A phenylalanine on one of the target's helices marks this site, with two more from the binder resting against it. The target is a phage portal protein from an Oscillospiraceae bacterium, possibly just one domain of it, and the binder is an 85-residue minibinder. Every structure here, and every gain, loss or tie, is computed rather than measured.

Target sequence: MKLGITEVKLFYSNWAVRELTELCGGLQNIGRLFNNENGESLDTTTVYMNVIKLVRILANANIIKENSEIALGMREGEKKELIDEETMSNILDMSKASDYLLECLDVMGLASKFEVPDGVKLESADIDLEEIEAEKNP

Starting binder: GRLKLIYRRYELESEDPMAFFAGNRTLLEEKVFVADSLDELEREAREILSKYGIDILYRFAFAGDAVQAYAFKGKEAYLFILKKD

The two are predicted to dock like this:
Amino acid sequence: MKLGITEVKLFYSNWAVRELTELCGGLQNIGRLFNNENGESLDTTTVYMNVIKLVRILANANIIKENSEIALGMREGEKKELIDEETMSNILDMSKASDYLLECLDVMGLASKFEVPDGVKLESADIDLEEIEAEKNP
Amino acid sequence: GRLKLIYRRYELESEDPMAFFAGNRTLLEEKVFVADSLDELEREAREILSKYGIDILYRFAFAGDAVQAYAFKGKEAYLFILKKD
């Protein structure tokens, strides 16, 4: 992910999983950051703030990874400070918010590429669906 | 049990996918498919995505409720909601 001339690396570690679980109330709820369960939009400010939070978590996961490698003698250099939400809010170019979001989804394995002639997999492997009775109105 | 696929196509106010998430969108089309198998519903989704030349789908799970998937092309967005009927 590029921030002007600076590149920020993202990483989907177990630490990132824990932070996202806390943010969403469970990873199975990550979609609630951006839509409700009926596919309706959320408040615009909320959506933009959630992009910032997602980028911060994945960027900090990479910093933690690199700092741990330094502590183990596997990487040279000095440990870096984690990025807080205010700093991330100030350095992200929000005109690129969609690029950030889609890159984060790709890093988390939530983007699927497919060849159009070969079809699409709606991978719902073991979706624990609750019955919703409102199958009214085609 | 039976499965339901809800498909919606939107016109966005800009080519930026954030227009979809921010609610700057107008519903153009909605279809509901009901079937006994996921394969049948995936065929319906494939036909729609093929029609619009879409090759990337982004997915979210919602706990116990649904899977949502979306795609973007130009000033349009495509939403699929898969859940039990």

That phenylalanine is target Phe34, flanked by binder Phe21 in the first helix and Phe60 in the third strand. Each candidate is made from the baseline, the best design so far, and compared with it.

## Candidate 1: Glu42Val and Lys83Leu

With Glu42Val and Lys83Leu, the binder is predicted to grip the target about the same. Position 42, in the second helix, still touches target Leu122 but loses its hydrogen bond to that residue's backbone. Position 83, in the last strand, only grazes the target either way. Neither mutation is kept.

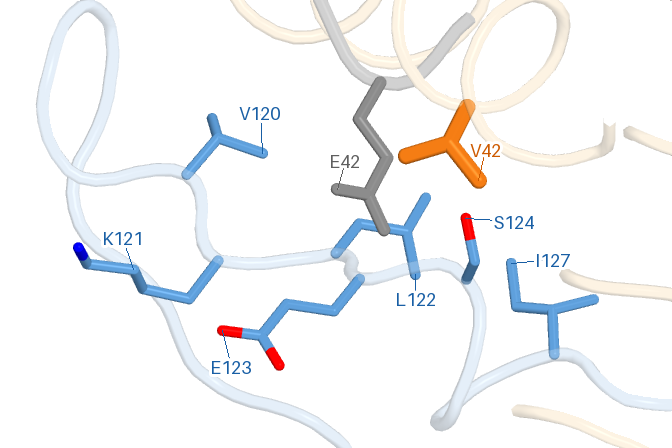
Glu42Val near target Leu122 and Ser124, with the old side chain gray, the new one orange and the target's residues blue. These views use one predicted model apiece and draw its polar contacts as dashes; the discussion ignores those that don't recur across predictions.

## Candidate 2: Val67Thr

Introducing Val67Thr improves predicted binding. Neither side chain makes steady target contact from this spot in the fourth strand, so the cause is unclear. Binder Ala61 gains a backbone hydrogen bond with target Gly31, while a few other contacts lapse. Thr67 joins the baseline.

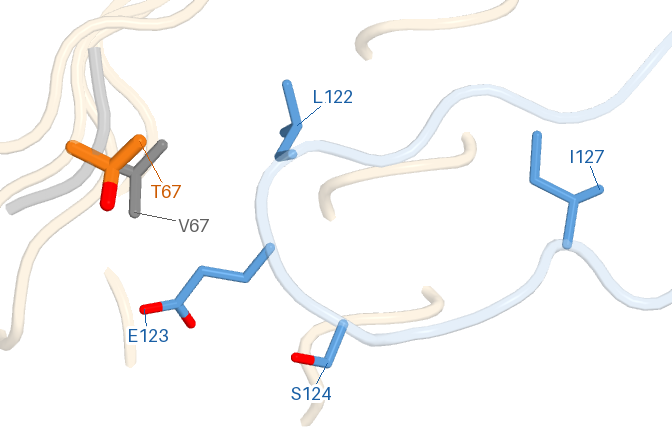
Val67Thr with target Leu122, Ser124 and Ile127.

## Candidate 3: Asp55Lys

The prediction for Asp55Lys is a probable impairment. This loop residue keeps its backbone hydrogen bond with target Phe114, although binder Ala22 loses one to target Thr44. The charge reversal may be unfavorable, but no local contact shows why. Asp55 stays.

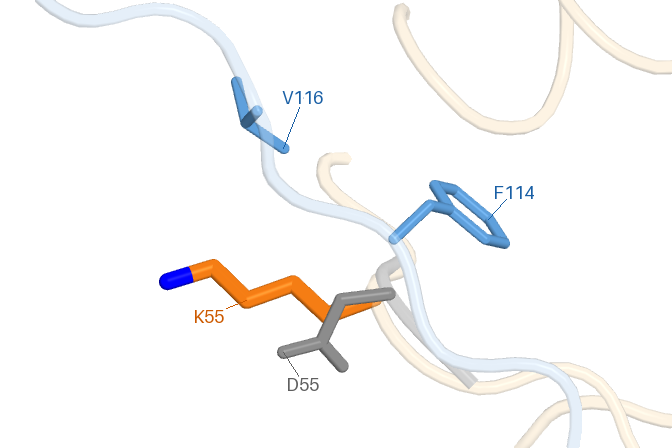
Asp55Lys with target Phe114 and Val116.

## Candidate 4: Phe60Leu

Put simply, Phe60Leu is expected to make the binder stick more tightly. Leucine meets the same target residues as the ring did: Gly31, Phe34 and Leu105. It may fit this nonpolar patch more comfortably, being smaller but still hydrophobic. Leu60 is carried forward.

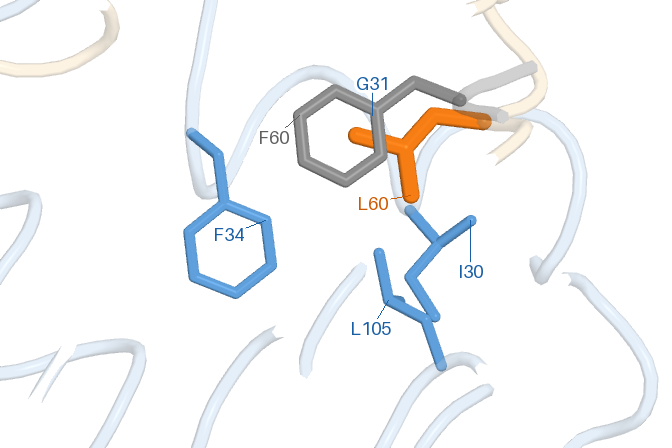
Phe60Leu among target Ile30, Gly31, Phe34 and Leu105.

## Candidate 5: Phe62His

With Phe62His, the modelled grip is worse. In the third strand, Phe62 lies across target Gly31, Arg32, Asn35, Asn36 and Glu37. Histidine keeps most of this packing and adds hydrogen bonds to the Gly31 and Asn35 backbones, but binder Leu60 loses target Phe34. The new bonds may not repay the cost of burying a more polar ring. Phe62 stays.

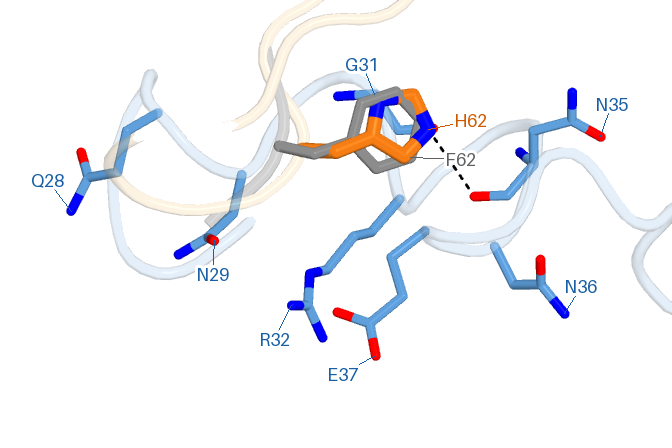
Phe62His beside target Gly31, Arg32, Asn35, Asn36 and Glu37.

## Candidate 6: Phe62Glu

Introducing Phe62Glu severely impairs predicted binding. The backbone hydrogen bond with target Gln28 survives, but all the ring's packing disappears and the binder shifts. Glutamate offers no flat face and may be repelled by target Glu37. The baseline stands.

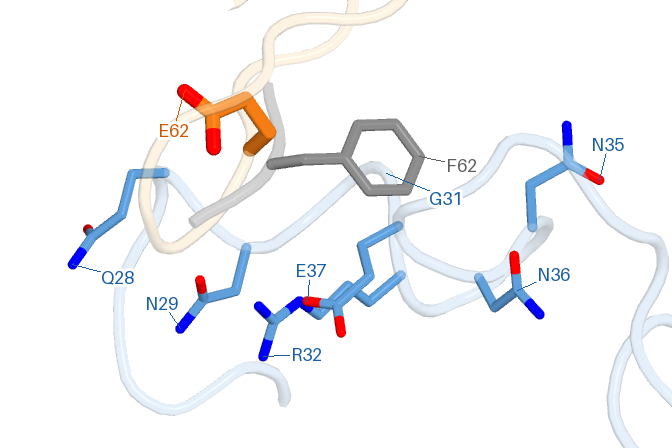
Phe62Glu with target Gln28, Arg32, Asn35 and Glu37.

## Candidate 7: Arg59Gln and Gln68Asn

For Arg59Gln with Gln68Asn, the computed verdict is a large impairment. Position 59 keeps its backbone pairing with target Leu110 but loses a hydrogen bond to target Ser112, present again in this baseline. In the fourth strand, Gln68 bonds to target Asn35 and the backbones of Asn36 and Glu37, whereas asparagine holds none of them. Both replacements may be too short, though their effects cannot be separated. Neither is kept.

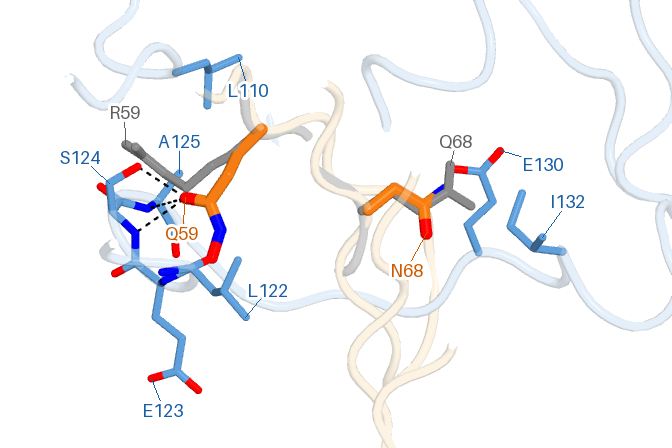
Arg59Gln and Gln68Asn, with target Leu110, Leu122, Ser124 and Glu130.

## Candidate 8: Thr67Lys

Thr67Lys is predicted to make the binder stick less tightly. Lysine finds no steady partner on the target, so contacts again leave the result unexplained. Valine and threonine both branch near the backbone, which suits a strand, but that would not account for threonine's lead over valine. Thr67 stays.

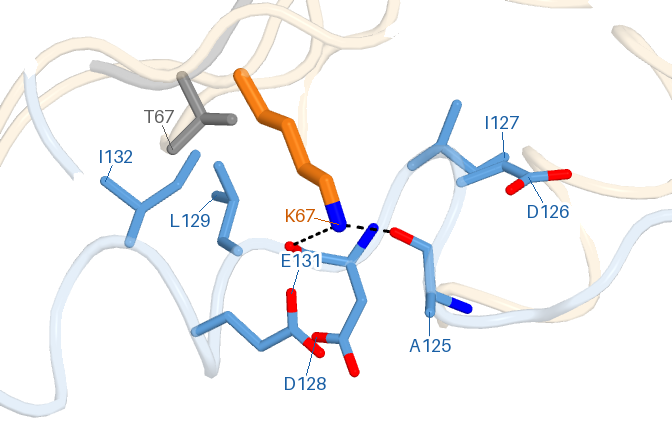
Thr67Lys with target Asp126, Ile127, Asp128 and Glu131.

## Candidate 9: Ala22Pro and Glu42Leu

With Ala22Pro and Glu42Leu, the predicted grip is far worse. Proline still touches target Thr44 but could strain the first helix. Position 42, without steady contact in this baseline, now reaches target Asp126, Leu129 and Glu130. The binder shifts, bringing its Asp39 near the like charge of Glu130. Either mutation could be responsible, and both are dropped.

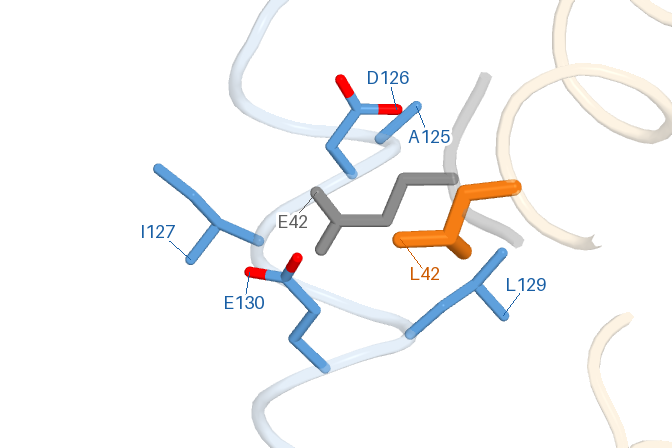
Glu42Leu near target Asp126, Leu129 and Glu130.

## Candidate 10: Ala61His

Introducing Ala61His leaves predicted binding about the same. This third-strand position keeps its packing on target Gln28 and its backbone bond with Gly31, and adds another with Ile30. Since it bonds through the main chain, its side chain may matter little. Ala61 stays.

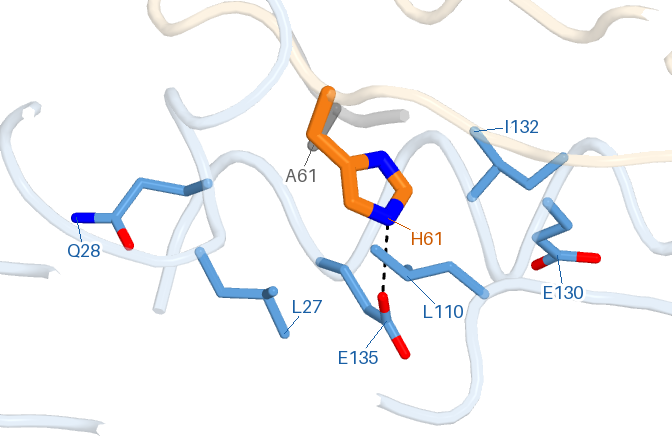
Ala61His near target Leu27, Gln28 and Leu110.

## Candidate 11: Leu60His

The modelled effect of Leu60His is a large impairment. Histidine touches target Gly31 but gives up Phe34 and Leu105, and binder Ala61 loses its backbone bond with Gly31. A polar ring seems poorly suited to a patch that accepts phenylalanine and prefers leucine. Leu60 stays.

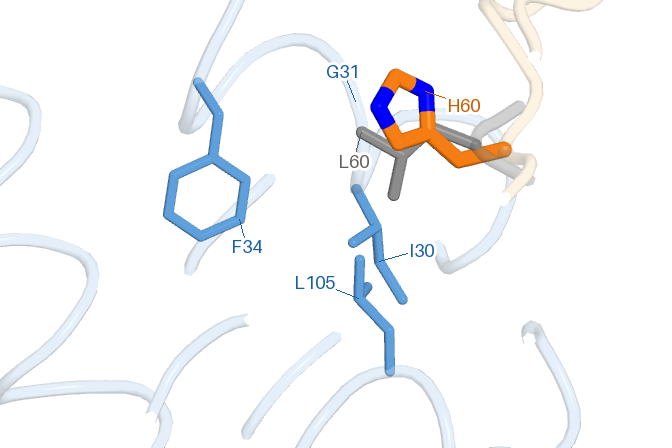
Leu60His among target Ile30, Gly31, Phe34 and Leu105.

## Candidate 12: Asp55Lys and Phe62His

Together, Asp55Lys and Phe62His are expected to make the binder stick less tightly. Lys55 retains the backbone bond with target Phe114, His62 again bonds to target Gly31 and Asn35, and binder Leu60 again loses target Phe34. Each mutation is unfavorable alone, and pairing them rescues neither. The baseline stands.

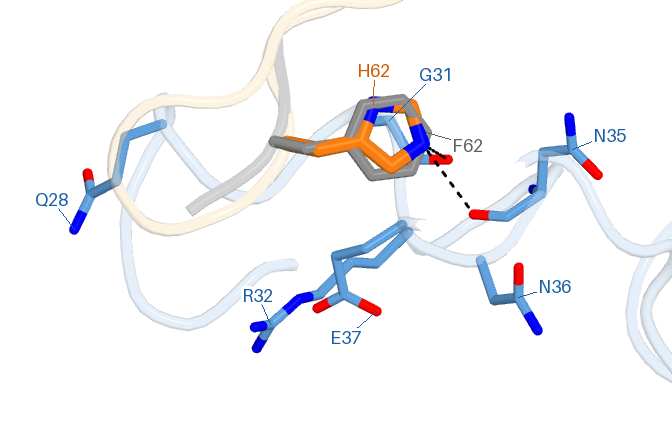
Phe62His with target Gly31, Arg32, Asn35 and Glu37.

## Candidate 13: Arg25Ser and Ser37Ile

With Arg25Ser and Ser37Ile, the computed grip is much worse. Arg25 reaches from the second strand to hydrogen bond with the backbone of target Gly39, a link serine does not make. Loop position 37 has no steady target contact either way. Losing arginine's reach is a plausible cause, though Ser37Ile could also contribute. Both are dropped.

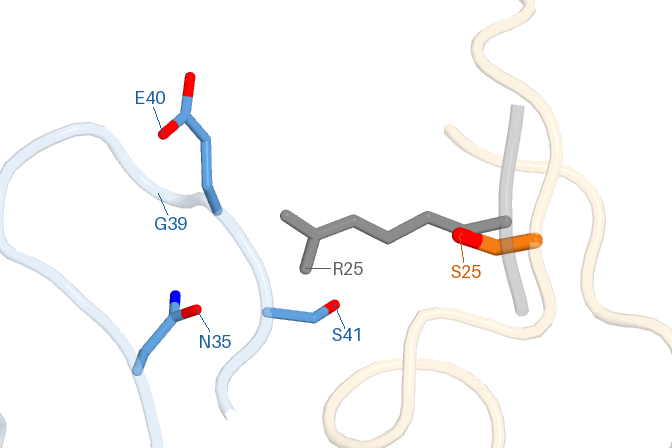
Arg25Ser near target Gly39, Glu40 and Ser41.

## Candidate 14: Phe21Asp

Introducing Phe21Asp sharply impairs predicted binding, and the binder can no longer be placed with confidence. Phe21 rests against target Phe34 and Leu101. Aspartate would remove a large hydrophobic surface and put a charge against these nonpolar residues, which probably explains the loss. Phe21 stays.

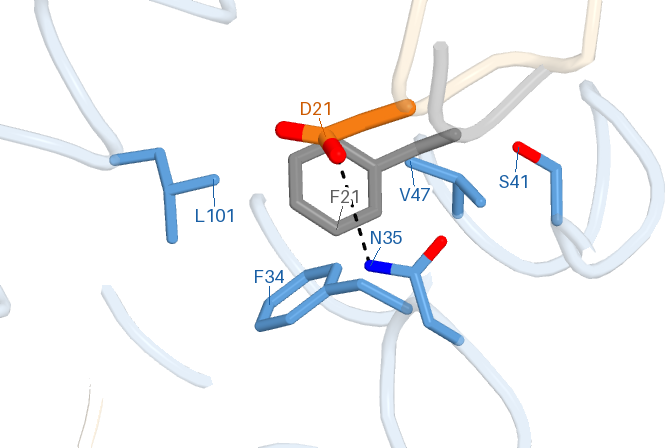
Phe21Asp with target Phe34, Val47 and Leu101.

## Candidate 15: Ala22Leu and Leu38Lys

The prediction for Ala22Leu with Leu38Lys is a probable improvement. Alanine touches only target Thr44, while leucine also reaches Val47 and Tyr48 as the binder shifts. Position 38, in the second helix, has no steady target contact before or after. Broader hydrophobic packing is a likely reason, but neither mutation is tested alone. Both join the baseline.

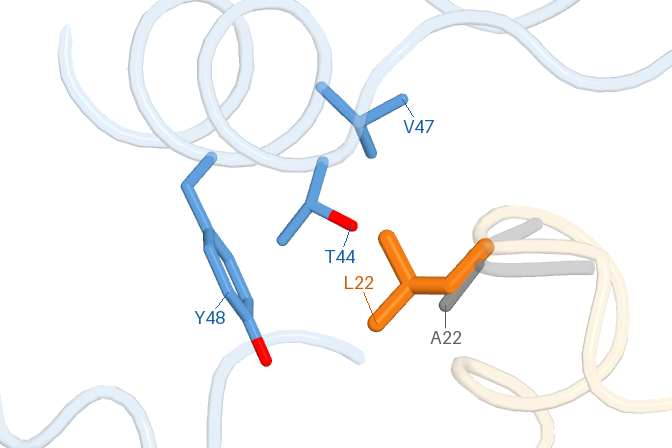
Ala22Leu against target Thr44, Val47 and Tyr48.

## Candidate 16: Leu22Asn and Gln68Glu

Leu22Asn and Gln68Glu are predicted to make the binder stick far less tightly. Asn22 keeps target Thr44 but loses Val47 and Tyr48. Glu68 loses all of glutamine's hydrogen bonds, perhaps because a carboxylate cannot donate to backbone carbonyls. The binder shifts, and its Arg8 and Arg25 release target Asn38 and Gly39. The blame cannot be divided, and neither mutation is kept.

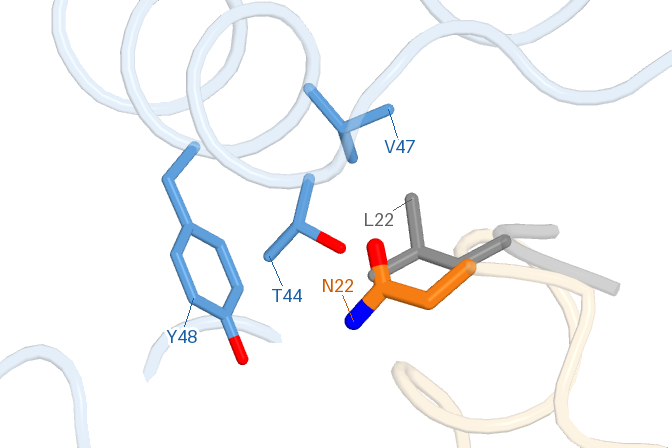
Leu22Asn with target Thr44, Val47 and Tyr48.

## The resulting design

Candidate 15 is the best overall, carrying Ala22Leu, Leu38Lys, Phe60Leu and Val67Thr. It is predicted to bind far better than the starting design, with a confidently modelled interface.

Final binder: GRLKLIYRRYELESEDPMAFFLGNRTLLEEKVFVADSKDELEREAREILSKYGIDILYRLAFAGDATQAYAFKGKEAYLFILKKD

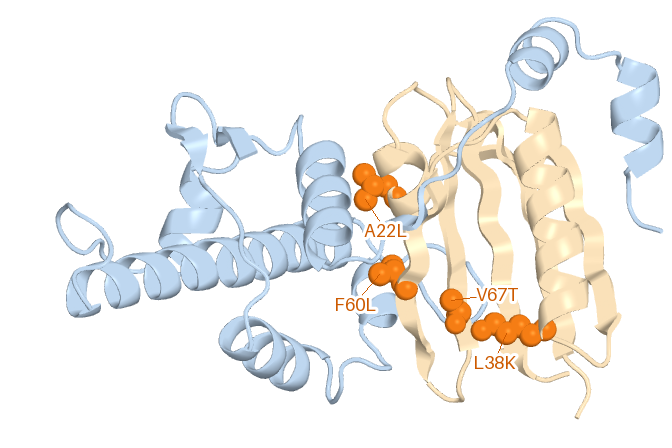
The final complex, with the target pale blue, the binder pale orange and the side chains that differ from the start as orange spheres.

## What this target wants

The predictions favor a hydrophobic center: phenylalanine at binder position 21 against target Phe34 and Leu101, leucine at 60 against target Gly31 and Leu105, and phenylalanine at 62 across the target's Gly31 to Glu37 stretch. Leucine at 22, alongside Lys38, extends the packing to target Val47 and Tyr48.

Around this center, the favored design keeps backbone pairing from binder residues 55 to 63 and the long hydrogen-bonding side chains of Arg25, Arg59 and Gln68, although those three are only tested in double mutants. Threonine is preferred at 67 and aspartate at 55, for reasons the contacts leave open.

The predictions argue against polar or charged replacements at 21, 60 and 62, lysine at 55 or 67 and, less certainly, proline or asparagine at 22. Extra hydrogen bonds alone, as histidine makes at 61 and 62, bring no predicted gain.